Q: The target is TsaE, a bacterial protein of tRNA threonylcarbamoyladenosine biosynthesis: MEWTSNSPDETRFLGTQLLRDFPELKVICLYGSLGSGKTCFVKGIGEALGIEAGLIKSPTFTHLFEYQTKVRILYHFDFYRQEELGSFDWDWWNELLGRDNDLLVVEWADRIFSYLPENRLDVRFISGKNQERKLEFKFLP

The starting binder is a nanobody: QVQLQESGGGLVQAGGSLRLSCAASGSSISIDNVGWYRQAPGKQREFVAISNGGTAAYAGSVKGRFTISRDNAKNTVYLQMNSLEPEDTAVYYCNVLRRLEQYWGQGTQVTVSA

Computed backbone of the complex, before any changes:
């Protein structure tokens, strides 16, 4: 399923609507180049959880930001700078996957493909001409 | 499942105003993001405005002149267009995105004469 965005605001509002429509989502995996709109989309997801948009930041250099809300904990991962997979706490990762109240949003998820759960949403960001962004959505299984 | 019908288009002189309506049927749109898009002849469809009911965003070319609003009791979304310019001439479309499906109206023609 494909959707086209021509502005950061459209991408952000898409993120807000996604979580409203699919509140049961547990793991959302984001794929695409730097500047493709992934963090803007996560800001929309955060707004649906009641997180002020200015608080959502790219975790590229920190690998993870955690946001506590009244109903869920948002874990925003970024595996762009994933230089030593063996040092990451995969036991902790699997524990997070087993919790009921967590939402995991994973940027650069292709870097950790073998650790991704089967039940997930994949969102691929494809840059078009000008300000156009194409988003491909795939619910797994 | 949701059907959208735009109305309120027409001919107007530059500097004038129009109010477009997007009436929804089949289901309520109270929790949906609703957008307005436009397409001039020979051009690609472009974003105009979007609202989630609490906040709104606008294309730079219309900011300050256009206002999106909604009346959930009437299941209707509006676009107030002020200080119209000839460059605003286009077919205007209402859009709802729900569960990753887009629903479009048939469009309403707006023509702004110099």
């Amino acid at each position: 399923m494909e959707w086209t965005s021509n502005s950061p605001d459209e991408t952000r509002f898409l993120g807000t609507q996604l979580l409203r429509d699919f509140p049961e989502l547990k793991v959302i995996c984001l794929y695409g180049s730097l500047g493709s709109g992934k963090t803007c989309f996560v800001k929309g997801i955060g707004e649906a959880l009641g997180i002020e948009a200015g608080l959502i930041k790219s975790p590229t250099f920190t690998h993870l930001f955690e946001y506590q809300t009244k109903v869920r904990i948002l874990y925003h991962f970024d595996f762009y700078r994933q230089e030593e997979l063996g040092s990451f706490d995969w036991d902790w990762w699997n524990e997070l996957l087993g919790r009921d109240n967590d939402l995991l949003v994973v940027e650069w998820a292709d870097r950790i493909f073998s650790y991704l759960p089967e039940n997930r949403l994949d969102v691929r960001f494809i840059s078009g001409k000008n300000q156009e962004r194409k988003l491909e959505f795939k619910f797994l299984p | 499942q949701v059907q959208l019908q735009e109305s309120g288009g027409g001919l107007v002189q530059a500097g004038g105003s129009l109010r477009l309506s997007c009436a929804a049927s089949g289901s309520s749109i109270s929790i949906d993001n609703v957008g307005w898009y436009r397409q001039a002849p020979g051009k690609q469809r472009e974003f105009v405005a979007i609202s989630n009911g609490g906040t709104a965003a606008y294309a730079g070319s219309v900011k300050g002149r256009f206002t999106i609003s909604r009346d959930n009791a009437k299941n209707t979304v509006y676009l107030q267009m002020n200080s119209l310019e000839p460059e605003d001439t286009a077919v205007y479309y209402c859009n709802v995105l729900r569960r990753l499906e887009q629903y479009w109206g048939q469009g309403t023609q707006v023509t702004v004469s110099a």

Where does it sit?

A: It lies along the target helix that includes E10, F13, Q17 and D21, and reaches neighbouring strands at the target's M1, W3, F137 and F139. Numbering runs sequentially along each chain, not by an antibody scheme. All structures are computed, and each gain or loss in binding reflects how a prediction rates the variant's interface, not a measurement.

Q: What does R to H at position 99, in the binder's CDR3, do?

A: The modelled interaction gets much weaker. Arginine rests against the target's D21 and F22 and hydrogen-bonds with D21. With histidine the binder has no reliable placement, so it is only an inference that the shorter side chain cannot cover this patch.

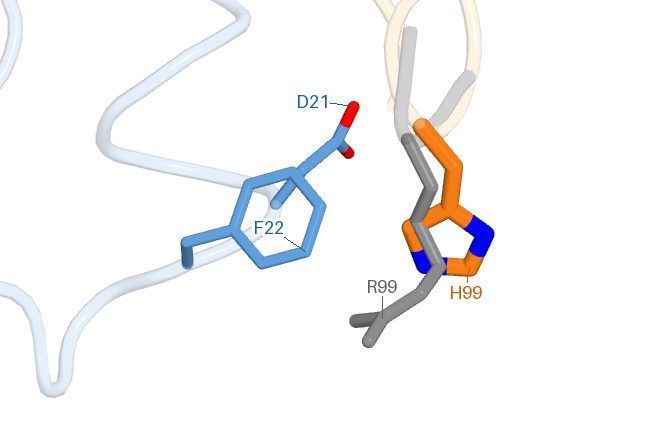
R to H at position 99, with the old side chain in gray, the new one in orange and the target's D21 and F22 in blue. Here and below, any dashes link polar atoms that lie close in one sampled model; the text goes by what most predictions agree on, which may be fewer bonds.

Q: And D to N at position 32, in CDR1?

A: That weakens the modelled interaction. Aspartate sits near the target's D21, another negative charge, so a neutral amide might seem a relief. Yet the variant's pose is uncertain, and the contacts do not explain the loss.

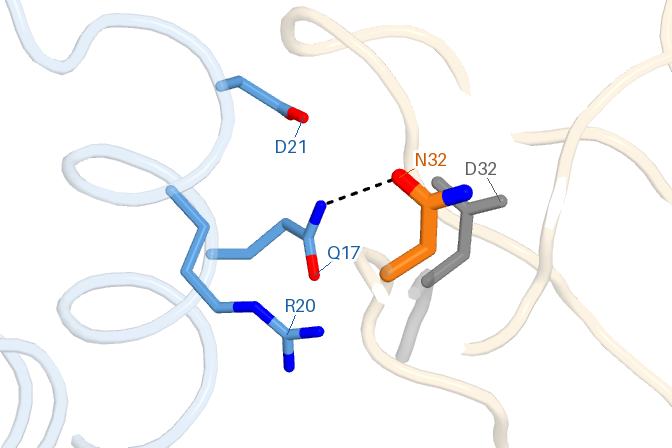
D to N at position 32, with the target's Q17, R20 and D21.

Q: What about I to S at position 50, in CDR2?

A: The modelled interaction is weaker. Isoleucine lies against the ring of the target's F13. The serine variant cannot be placed with confidence, but a small polar group probably gives up that hydrophobic contact.

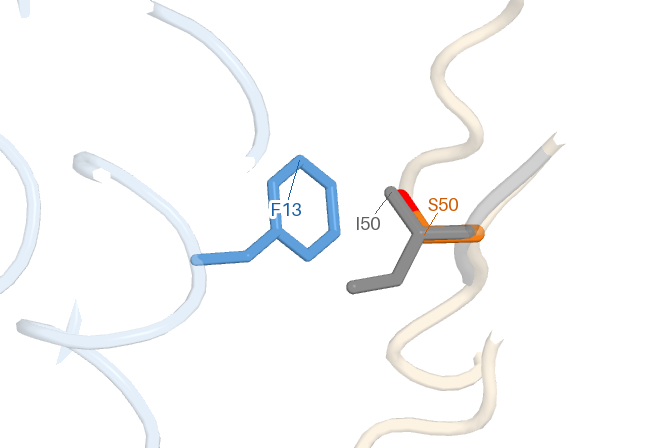
I to S at position 50, overlaid on the earlier design's pose, with the target's F13.

Q: How does R to G at position 99 fare?

A: It leaves the modelled interaction far weaker, with no dependable pose. Glycine has no side chain to lay against the target's D21 and F22 as arginine does, and its flexibility may also loosen CDR3.

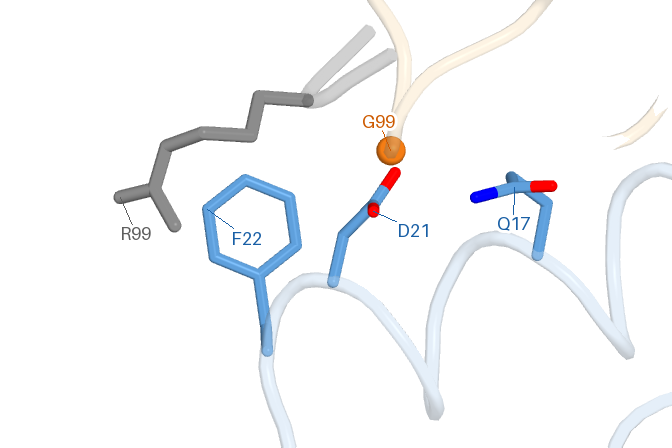
R to G at position 99, overlaid on the earlier design's pose, with the target's Q17, D21 and F22.

Q: What follows from Q to N at position 102, in CDR3?

A: A weaker modelled interaction. Glutamine leans on the target's W3, whereas asparagine only grazes it. The amide is the same but the chain is one carbon shorter, which suggests that reach matters here.

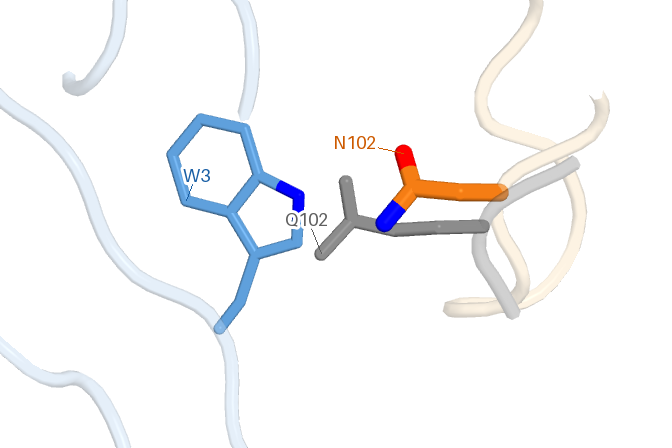
Q to N at position 102, with the target's W3.

Q: And L to F at position 100, in the same loop?

A: The modelled interaction weakens sharply. Leucine nestles among the target's M1, L18, F22, F137 and F139. Phenylalanine is hydrophobic too, but yields no trustworthy pose, so its larger, rigid ring may not fit this cluster.

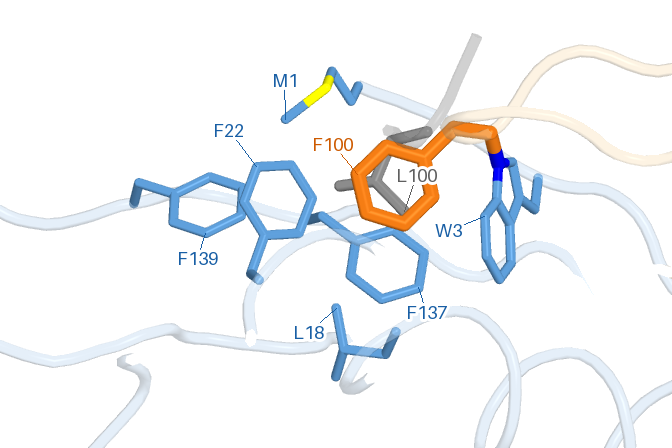
L to F at position 100, with the target's M1, W3, L18, F22, F137 and F139.

Q: What happens with I to S at position 31, in CDR1?

A: The modelled interaction gets stronger, and this variant becomes the running best. Isoleucine only brushes the target's Q17 and R20, while serine hydrogen-bonds to that arginine through its backbone. Replacing a little-used hydrophobic group with a polar one may help the loop settle against the helix.

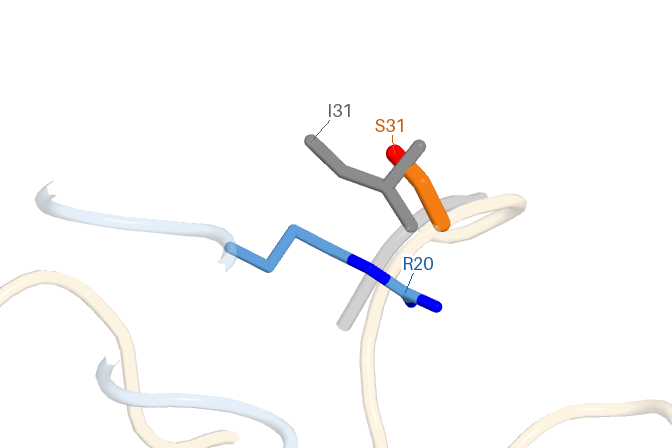
I to S at position 31, with the target's R20.

Q: Building on that, what does S to N at position 31 do?

A: The modelled interaction stays about the same, so serine is kept. Asparagine makes the same backbone hydrogen bond to the target's R20, a contact that does not need serine's hydroxyl.

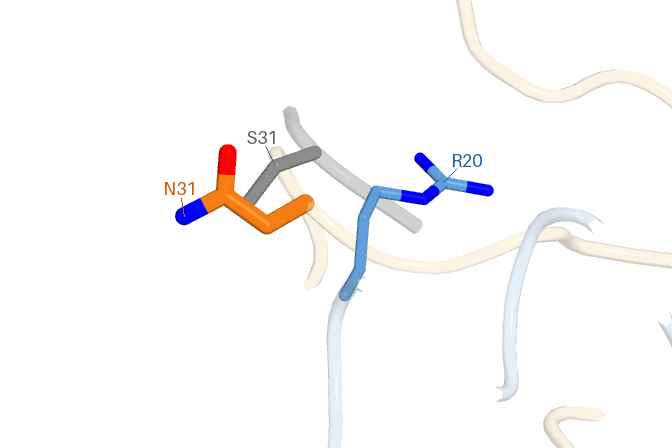
S to N at position 31, with the target's R20.

Q: How about D to H at position 32?

A: Against the running best, the modelled interaction is weaker. Histidine removes the negative charge near the target's D21, and it both touches and hydrogen-bonds to the target's Q17. These apparent gains leave the result unexplained, although aspartate has now outperformed both asparagine and histidine.

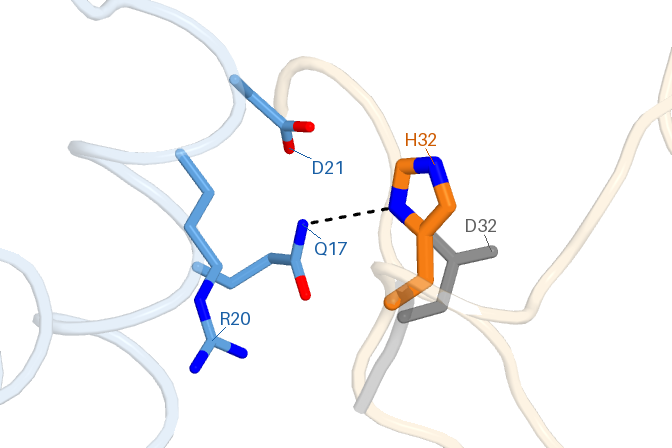
D to H at position 32, with the target's Q17, R20 and D21.

Q: And N to K at position 33, also in CDR1?

A: This change weakens the modelled interaction. Lysine keeps asparagine's contacts with the target's F13 and Q17, except for a hydrogen bond to the F13 backbone. Elsewhere, the binder's I50 gains contact with the target's E10, and the binder's N52 a backbone hydrogen bond to the target's R20. A charged group beside the aromatic ring may cost more than these additions return.

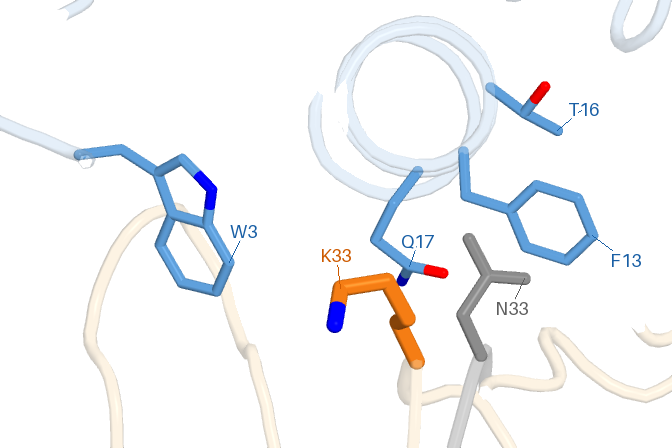
N to K at position 33, with the target's W3, F13, T16 and Q17.

Q: What does T to N at position 55, in CDR2, bring?

A: The modelled interaction comes out weaker. Threonine hardly reaches the target's F13, while asparagine sits against it. The added contact does not account for the loss, and it shows that touching more of the target need not help.

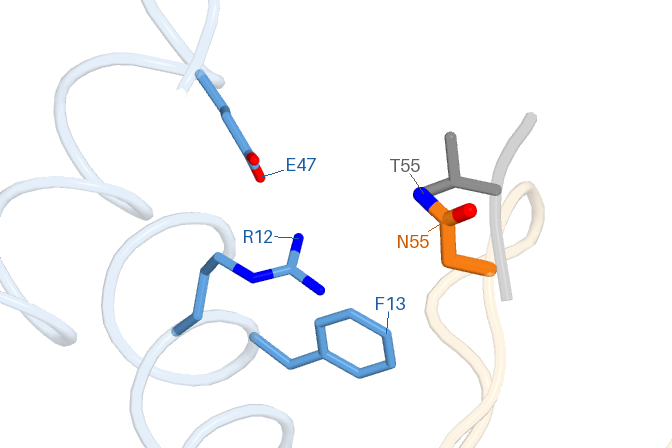
T to N at position 55, with the target's R12, F13 and E47.

Q: What about R to A at position 98, in CDR3?

A: It makes the modelled interaction weaker. Both residues merely skim the target's D21, and the variant even adds hydrogen bonds from the binder's D32 to the target's Q17 and from the binder's N52 backbone to the target's R20. Arginine may offer longer-range attraction to the acidic target residue or support the loop, but the contacts do not settle it.

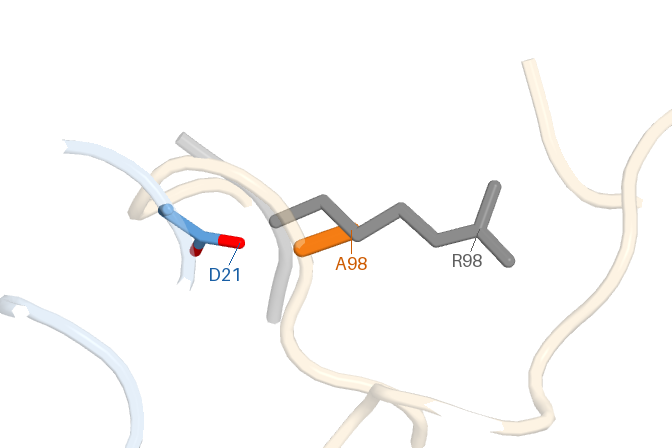
R to A at position 98, with the target's D21.

Q: And R to Y at position 99?

A: There is little difference in the modelled interaction, and arginine stays. Tyrosine still lies against the target's D21 and F22 and bonds to D21 through its own backbone. The hydrogen bond to the D21 backbone goes, while the binder's N52 gains a backbone bond to the target's R20. Set beside histidine and glycine, this suggests that a long side chain matters more than a positive charge.

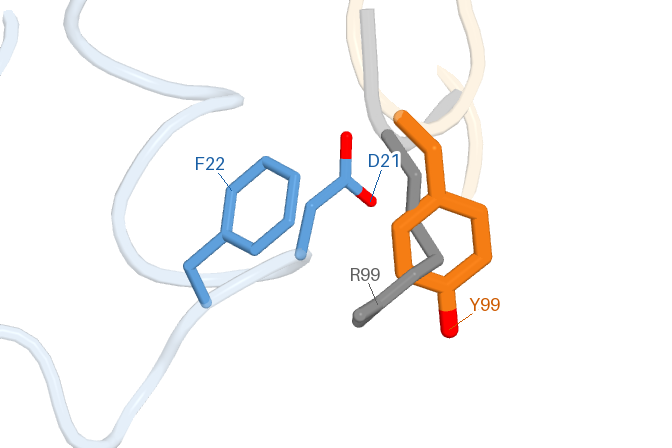
R to Y at position 99, with the target's D21 and F22.

Q: How does S to D at position 31 compare?

A: The modelled interaction holds roughly steady, so serine remains. The backbone hydrogen bond to the target's R20 persists, and the binder's N33 picks up a hydrogen bond to the target's T16. A negative charge near that arginine brings no evident advantage; serine, asparagine and aspartate all seem to serve.

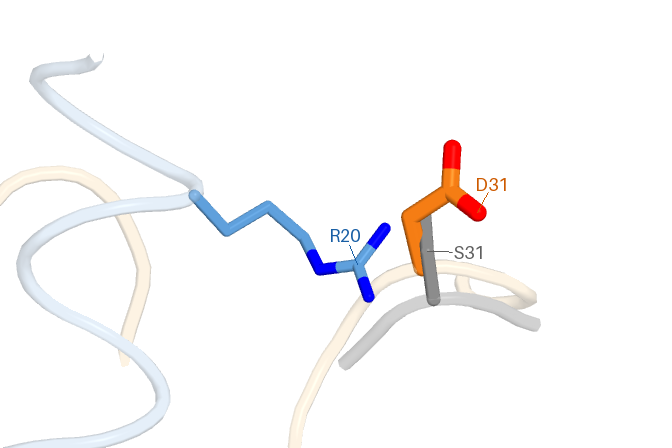
S to D at position 31, with the target's R20.

Q: What comes of N to I at position 52, in CDR2?

A: A far weaker modelled interaction. Asparagine rests on the target's F13, and with isoleucine the binder finds no convincing pose. A side chain that branches so near the backbone may crowd the ring or distort the loop.

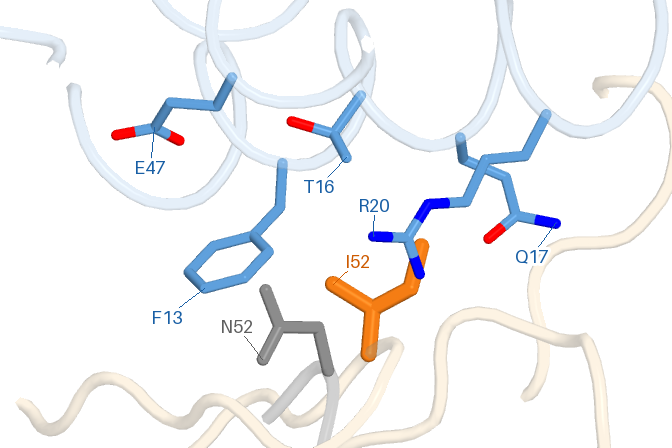
N to I at position 52, with the target's F13, T16, Q17, R20 and E47.

Q: And L to Y at position 97, in CDR3?

A: The modelled interaction becomes much weaker. In the running best, leucine makes only light contact with the target's W3, L14, Q17 and D21. Tyrosine leaves the pose unresolved, perhaps because the space between those residues cannot take a long ring with a polar tip.

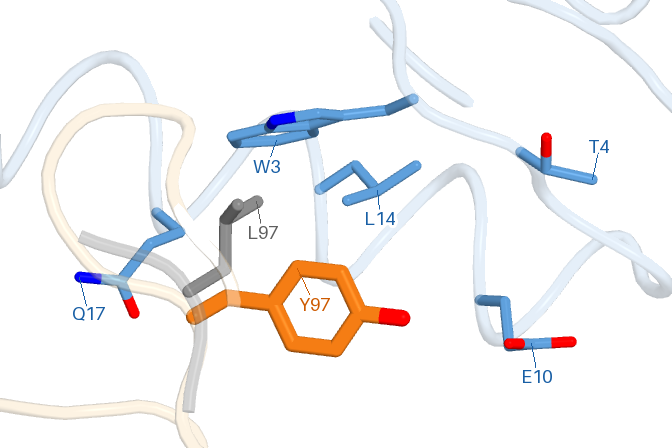
L to Y at position 97, with the target's W3, T4, E10, L14 and Q17.

Q: What does N to L at position 33 do?

A: The modelled interaction gets much stronger, making this the running best. Leucine loses the hydrogen bond to the backbone of the target's F13, but still lies against F13 and Q17 and keeps its own backbone bond to Q17. Lysine makes the same contacts, so the likely difference is an uncharged, hydrophobic surface beside the ring.

The binder's D32 also no longer sits close to the target's D21, which may help. The backbone bond from the binder's N52 to the target's R20 appears too, but it also occurs in variants that bring no gain.

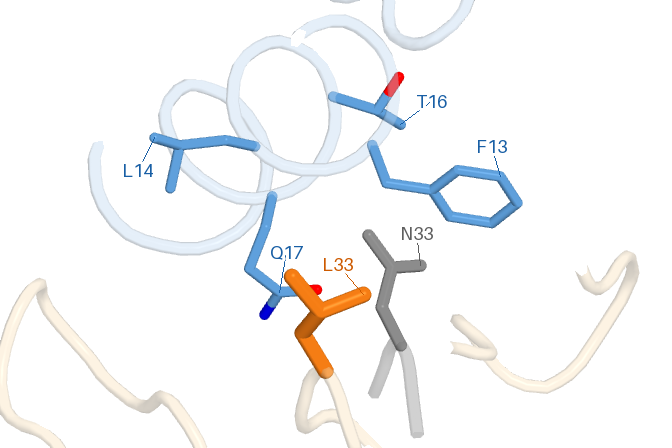
N to L at position 33, with the target's F13, L14, T16 and Q17.

Q: Which design is best overall?

A: The one carrying I to S at position 31 and N to L at position 33: QVQLQESGGGLVQAGGSLRLSCAASGSSISSDLVGWYRQAPGKQREFVAISNGGTAAYAGSVKGRFTISRDNAKNTVYLQMNSLEPEDTAVYYCNVLRRLEQYWGQGTQVTVSA

Its modelled interaction is far stronger than the starting design's, and its interface is predicted with confidence. In this complex, the backbone of the binder's S31 bonds to the target's Q17 rather than R20.

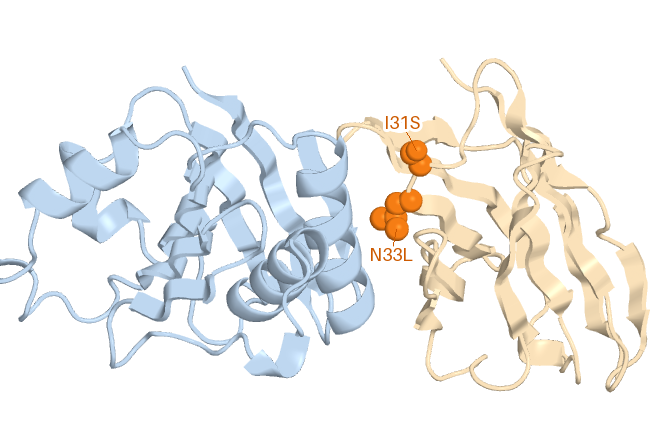
The whole final complex, with the target in pale blue, the binder in pale orange and its changed side chains, S31 and L33, as orange spheres.

Q: So what does this target want from a binder?

A: The predictions favor surrounding the target's F13 with the binder's L33, I50, N52 and A57: hydrophobic side chains at 33 and 50, but asparagine over isoleucine at 52. They prefer a small polar residue at binder position 31. The framework's Y37 and F47 meet the target's E10, though no variant tests them.

In CDR3, they favor leucine at 100 for the target's hydrophobic cluster, a long side chain such as arginine or tyrosine at 99 against the target's D21 and F22, and glutamine at 102 to reach the target's W3.

They disfavor bulky rings in place of the binder's L97 or L100, lysine at 33, and shorter side chains at 50, 99 or 102. They also favor keeping the binder's D32, T55 and R98 over the replacements tried, even though their contacts look marginal or unhelpful.